Biochemist: The target is a DUF523 domain-containing protein from Thermoprotei: MKEDSRSRLLVFVAHCILNQNAVVKELAVAKGILKEVVDALAELGVGLIQLPCPETGHAGLKRFWHTREQYDSVGFRRYCYYLAEEAVNTALEYENNGYKVLAVIGIRGSPSCGVTQTTTGWLGGDPRKAGEYNRVEGAGVFMEILREVFESYGLKPAMTDVDVNRLKESATELRRFLGDLICRK

The starting minibinder is: GKEYVEVAREKANEILKNWTPKMNLGDAELEVFDYMKDNGYMDLYDKKQYFDVQNVVEEVYYKYKDEYYR

In silico complex, binder last:
């Protein structure tokens, strides 16, 4: 059987890592991709599986900023479960064929795609107006559901996030994080 | 009873009864919120009312979206 150049290593990435056009109004930090993050992933030789943007799919491109509790609704959760089931089916196909899904990479502080930090503190009012925001420890709604669904199918990829306000530092941290996973202790 | 919930449901059905893939939930929610606020049916700063209305619009949205794809 022929060997080829594939690494057999996969990483799921939050949608906006590869497409800043999906980021909520006024908060995109790059024209398209988060170059520093993508460069780090490319250097490690992993394949990228882009997750859909749960916020765009649920609320649309014209949506306003929301906190975690505003997204923590029956409808958003239902949609996130639908997206998570598609992701786990993809992951299982790879894992069942000798590939490794190393990790899921989120967006630190995101109310949907945060892994280590999310954002809370909405006090009510017109959804078009910014509320007060608190970065807190914990996952965004989509990443919480994704972890639950993966675990329900016996998959436990590592999970982390990148800080879009500190891209160079996040890329360095990501290289170390994934490098350690690839080398196995 | 929650009369505002029934008003929100009626408005959501009016907007979404001819659901197509070009529609999205966020736009529908804003339209229902504006209608309810402008006509005095709800207070957007009452978080219980807010989430009750949000849940109704979501329920109606997915009802019609599911019907469209059957």
């Amino acid at each position: 059987m022929k060997e080829d150049s594939r690494s057999r290593l996969l990483v799921f990435v939050a949608h906006c890592i590869l497409n800043q056009n999906a980021v909520v109004k006024e908060l995109a930090v790059a024209k398209g991709i988060l170059k520093e993050v993508v460069d780090a992933l490319a250097e490690l030789g992993v394949g990228l599986i882009q997750l859909p943007c749960p916020e765009t799919g649920h609320a649309g491109l014209k949506r306003f900023w929301h906190t975690r509790e505003q997204y923590d609704s029956v409808g958003f959760r239902r949609y996130c479960y639908y997206l998570a089931e598609e992701a786990v089916n993809t992951a299982l196909e790879y894992e069942n064929n000798g590939y490794k899904v190393l990790a899921v990479i989120g967006i630190r502080g995101s109310p949907s795609c945060g892994v280590t930090q999310t954002t809370t503190g909405w006090l009510g009012g017109d959804p078009r107006k910014a509320g007060e925001y608190n970065r807190v420890e914990g996952a965004g709604v989509f990443m919480e559901i994704l972890r639950e669904v993966f675990e329900s199918y016996g998959l436990k990829p590592a999970m982390t996030d990148v800080d879009v306000n500190r891209l160079k530092e996040s890329a360095t941290e990501l290289r170390r994080f994934l490098g350690d996973l690839i080398c196995r202790k | 009873g929650k009369e505002y919930v029934e008003v929100a449901r009626e408005k959501a059905n009016e907007i979404l009864k001819n659901w197509t893939p070009k529609m999205n939930l966020g736009d529908a929610e804003l339209e229902v919120f504006d209608y309810m606020k402008d006509n005095g049916y709800m207070d957007l700063y009452d978080k219980k009312q807010y989430f009750d209305v949000q849940n109704v619009v979501e329920e109606v949205y997915y009802k019609y979206k599911d019907e469209y794809y059957r």

Every structure and binding effect we discuss is computed, not measured.

The first candidate changes the binder's leucine 44 to valine and glutamate 58 to serine. What happens?

Structural biologist: It comes out far behind in the prediction, with no reliable placement on the target. Binder Leu44 originally touches target Gly125 and Asp126, while binder Glu58 hydrogen-bonds to target Ser73 and the Gly75 backbone. Serine may be too short, but either mutation could be responsible.

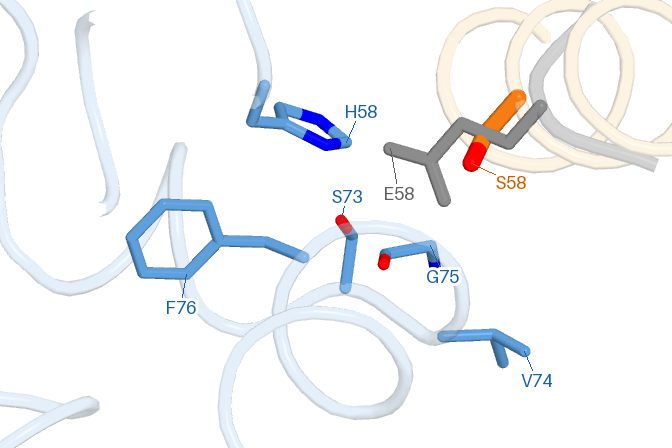
Glutamate 58 to serine, with the old side chain gray, the new orange, and target residues including His58, Ser73 and Gly75 blue. Throughout, dashed lines are the polar contacts of just the one model drawn; a bond that most other predictions lack is treated as absent in the text.

Biochemist: What about leucine 44 to methionine with lysine 47 to leucine?

Structural biologist: The pair is predicted to destabilize the complex greatly, leaving its arrangement uncertain. Binder Lys47 hydrogen-bonds to the target's Trp122 backbone, which a leucine side chain cannot do, though methionine may also contribute.

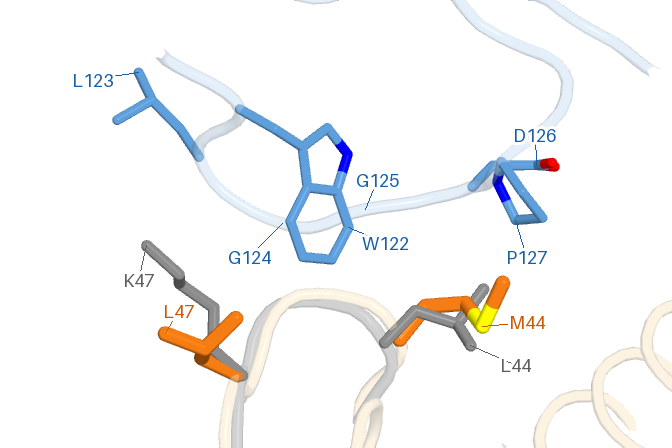
Leucine 44 to methionine and lysine 47 to leucine, overlaid on the earlier pose beside target Trp122 through Pro127.

Biochemist: And asparagine 13 to aspartate, asparagine 24 to glutamine and phenylalanine 33 to tyrosine?

Structural biologist: This candidate comes out ahead in the prediction and becomes the running best. Binder Asn24 touches only target Gly60; the longer glutamine also hydrogen-bonds to the backbone of target Leu61 and Lys62. Binder Tyr33 rests against target Pro127, which phenylalanine only grazes, and binder Tyr50 and Phe51 gain contact with target Gln70. Position 13 stays out of steady contact. No single mutation can take the credit.

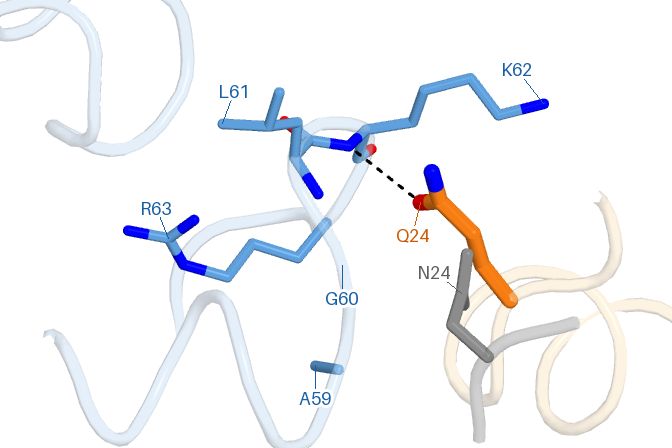
Asparagine 24 to glutamine, beside target Gly60, Leu61 and Lys62.

Biochemist: How does phenylalanine 51 to tyrosine fare?

Structural biologist: It falls far behind in the prediction, without a dependable pose. The binder's phenylalanine lies against target Glu69, Gln70 and Trp122, where an added hydroxyl perhaps lacks room or a partner.

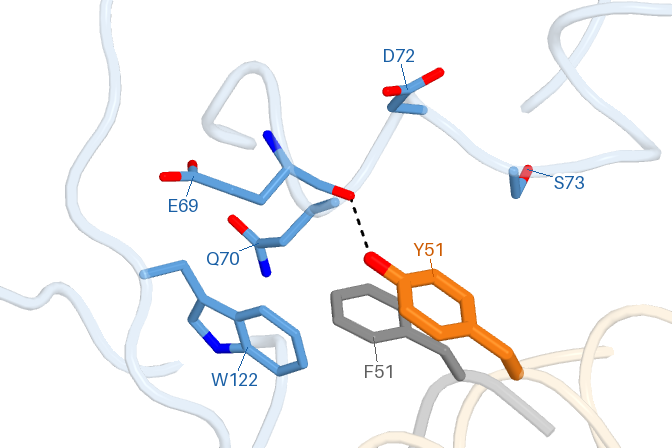
Phenylalanine 51 to tyrosine, near target Glu69, Gln70 and Trp122.

Biochemist: What does leucine 30 to glutamine do?

Structural biologist: It is predicted to destabilize the complex severely, and no clear binding mode emerges. Leu30, on the binder's second helix, nestles against target Phe64, Pro127 and Arg128. A polar amide probably suits that largely greasy patch poorly.

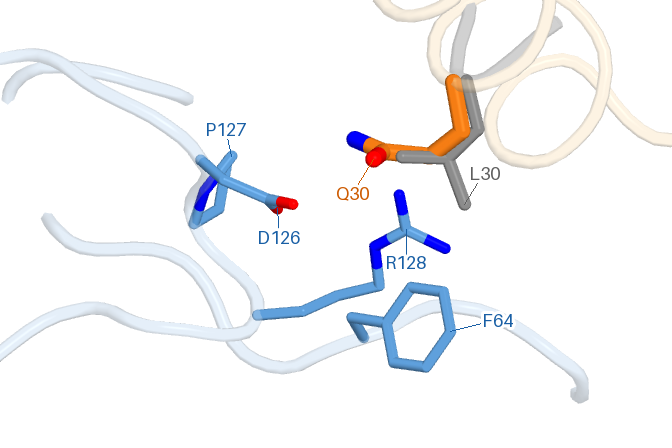
Leucine 30 to glutamine, near target Phe64, Pro127 and Arg128.

Biochemist: And leucine 30 to isoleucine?

Structural biologist: That also comes out far behind in the prediction, with uncertain placement. Isoleucine is similarly hydrophobic but branches closer to the backbone, so shape seems to matter too.

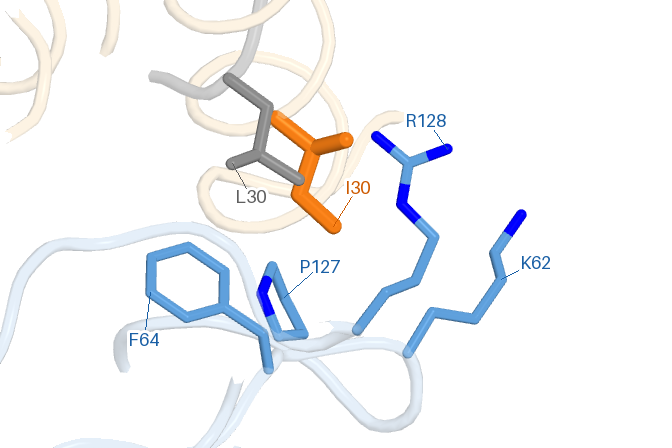
Leucine 30 to isoleucine, beside target Lys62, Phe64, Pro127 and Arg128.

Biochemist: What about glutamine 24 to glutamate with glutamate 58 to aspartate?

Structural biologist: Together they are predicted to destabilize the complex sharply, leaving no trustworthy pose. Glutamate lacks the amide hydrogens that binder Gln24 can donate to the target backbone, and the shorter aspartate may not reach target His58 and Ser73. Their effects cannot be separated.

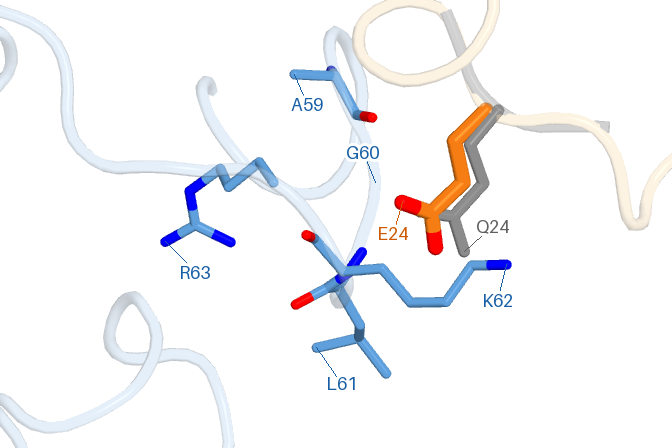
Glutamine 24 to glutamate, overlaid on the earlier pose near target Gly60, Leu61 and Lys62.

Biochemist: How about leucine 30 to lysine with phenylalanine 51 to glutamine?

Structural biologist: The prediction puts it far behind and cannot settle the binder's position. Polar groups replace the hydrophobic side chains facing target Phe64 and Trp122, and either loss might be costly.

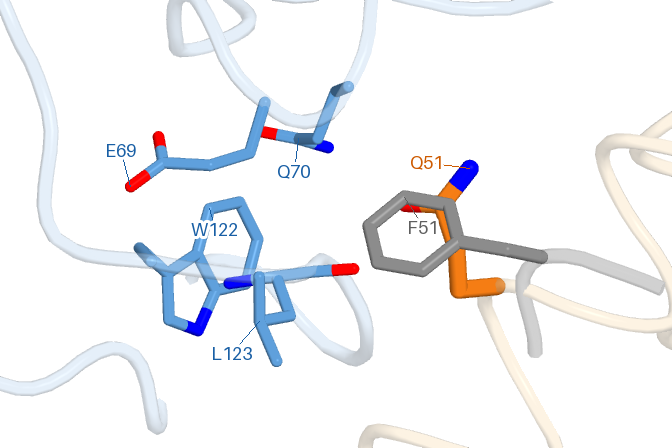
Phenylalanine 51 to glutamine, near target Glu69, Gln70 and Trp122.

Biochemist: And phenylalanine 51 to methionine?

Structural biologist: Methionine is predicted to stabilize the complex and joins the running best. On the binder's third helix, it keeps contact with target Gln70 and Trp122 while trading Glu69 for Ser73. Binder Asn55 gains a hydrogen bond to the target's Val74 backbone, and binder Leu44 touches target Asp126. A flexible, nonpolar chain may fit here more easily than a rigid ring.

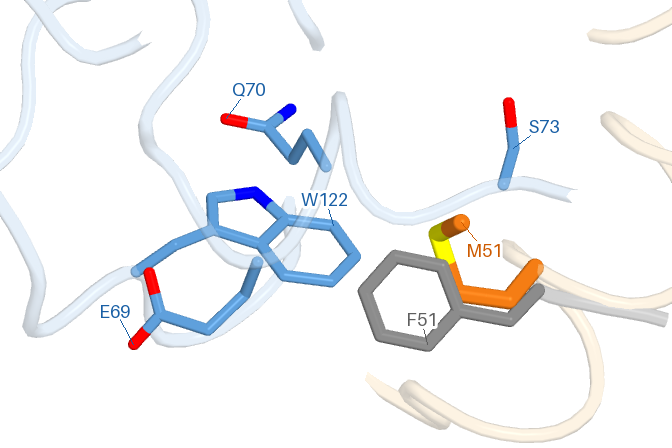
Phenylalanine 51 to methionine, among target Glu69, Gln70, Ser73 and Trp122.

Biochemist: What follows from leucine 44 to threonine and tyrosine 62 to threonine?

Structural biologist: This candidate lands far behind in the prediction, its docking unresolved. Binder Tyr62 hydrogen-bonds to target His58, and binder Leu44 pairs backbones with target Gly125. Short, branched threonines might lose the former and distort the latter, but neither mutation is isolated.

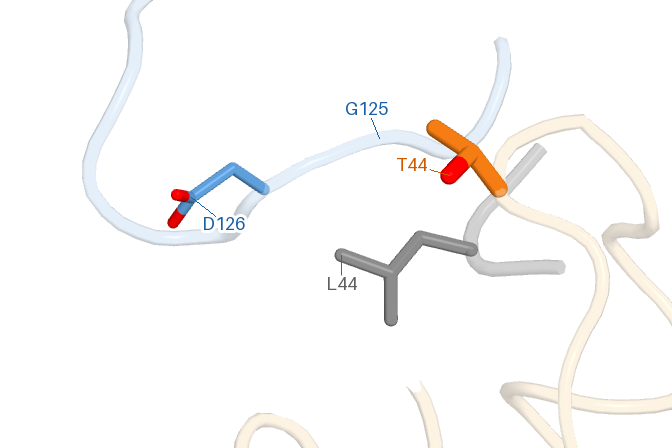
Leucine 44 to threonine, overlaid on the earlier pose beside target Gly125 and Asp126.

Biochemist: What of glutamine 24 to leucine, leucine 30 to isoleucine and lysine 47 to valine?

Structural biologist: They are predicted to destabilize the complex greatly, with no credible pose. Isoleucine 30 already fares badly alone, and the other mutations remove side chains that hydrogen-bond to the target backbone.

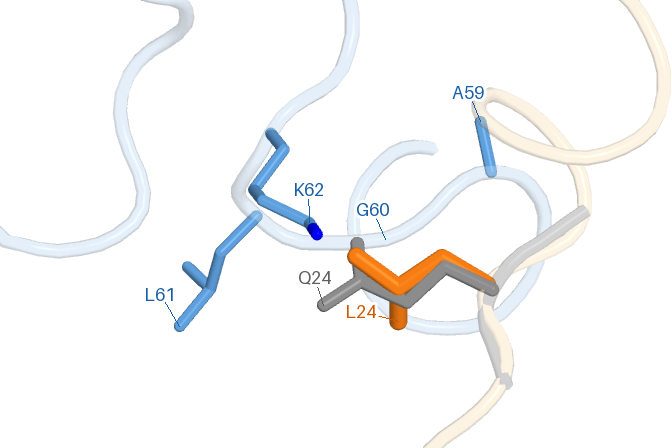
Glutamine 24 to leucine, overlaid on the earlier pose near target Ala59 through Lys62.

Biochemist: And alanine 28 to serine with tyrosine 45 to aspartate?

Structural biologist: That pair comes out behind in the prediction. Tyr45, in a binder loop, lies against target Gly124 and Gly125; aspartate instead hydrogen-bonds to the Gly125 backbone, perhaps a poor exchange. Binder position 28 makes no lasting contact either way, but could affect its helix.

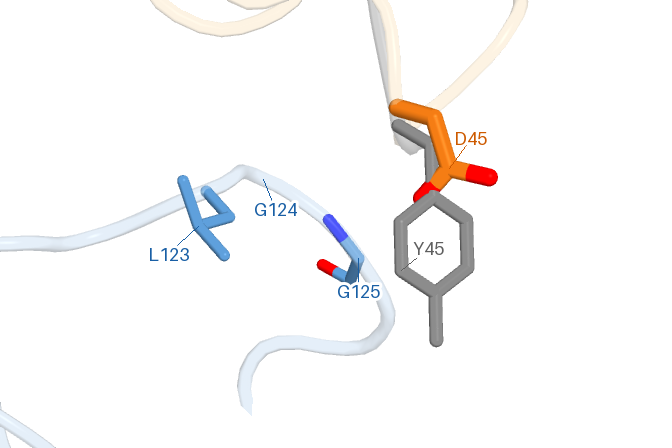
Tyrosine 45 to aspartate, beside target Leu123, Gly124 and Gly125.

Biochemist: How do glycine 26 to serine and methionine 36 to alanine fare?

Structural biologist: They come out ahead in the prediction, and both carry forward. Binder Ser26 keeps glycine's backbone pairing with target Ala59, adds a hydrogen bond to that backbone, and fits against target Ala59, Arg63 and Phe64. This may outweigh lost contacts, including binder Asp27's salt bridge to target Lys62. Position 36 has no steady target contact, though an indirect contribution remains possible.

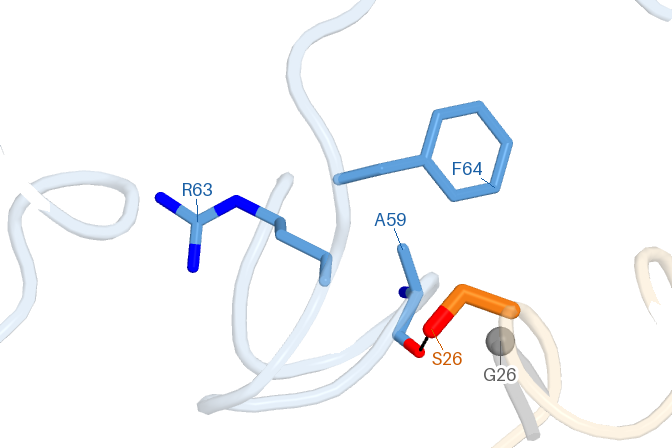
Glycine 26 to serine, near target Ala59, Arg63 and Phe64.

Biochemist: What about leucine 30 to alanine?

Structural biologist: Alanine is predicted to destabilize the complex substantially. Apparently too small, it loses leucine's contacts with target Phe64, Pro127 and Arg128. Binder Ser26 also parts from Phe64, although binder Asp27 regains its salt bridge.

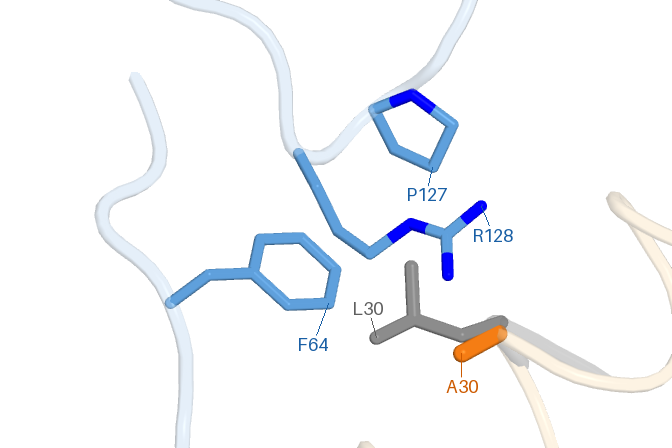
Leucine 30 to alanine, facing target Phe64, Pro127 and Arg128.

Biochemist: And glutamate 29 to leucine?

Structural biologist: It is predicted to stabilize the complex and enters the running best. Binder Glu29 only brushes target Phe64 and His66, whereas leucine sits against Phe64, plausibly a better match for the nonpolar ring. Binder Asp27's salt bridge to target Lys62 returns too.

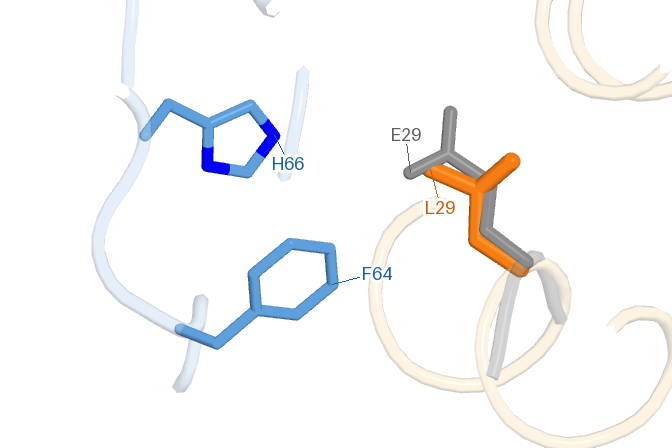
Glutamate 29 to leucine, beside target Phe64 and His66.

Biochemist: What does serine 26 to phenylalanine do?

Structural biologist: It comes out far behind in the prediction, with no convincing placement. This binder position sits close against the target's Ala59 backbone, where glycine and serine fit but a bulky ring probably cannot.

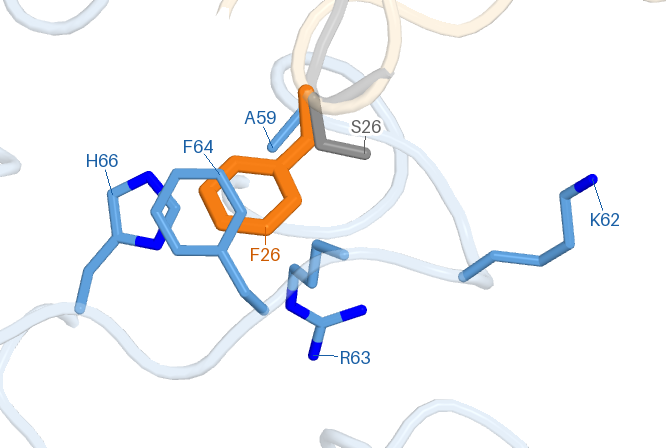
Serine 26 to phenylalanine, overlaid on the earlier pose near target Ala59, Arg63 and Phe64.

Biochemist: Which design is best overall?

Structural biologist: The one carrying Asp13, Gln24, Ser26, Leu29, Tyr33, Ala36 and Met51 comes out far ahead of the start, with a confidently predicted interface: GKEYVEVAREKADEILKNWTPKMQLSDALLEVYDYAKDNGYMDLYDKKQYMDVQNVVEEVYYKYKDEYYR

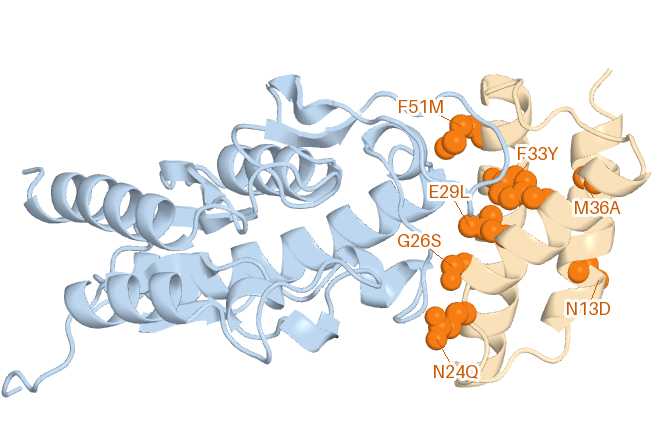
The final complex, with the target pale blue, the binder pale orange and side chains differing from the start as orange spheres.

Biochemist: What does this target want from a binder?

Structural biologist: The predictions favor well-shaped nonpolar side chains: leucines at binder positions 29 and 30 against target Phe64, and methionine at 51 against target Trp122. Position 26 should stay small, with serine able to bond to the target backbone.

Less certainly, since these positions change only alongside others, they favor binder Gln24 and Lys47 along the target's loops, Leu44 and Tyr45 against target Gly125, and long hydrogen-bonding side chains at 58 and 62 near target His58. The best model also keeps salt bridges from binder Asp27 and Asp34 to target Lys62 and Arg128.

The predictions most clearly disfavor bulk at binder position 26, tyrosine at 51, and a smaller, polar or differently branched replacement for Leu30.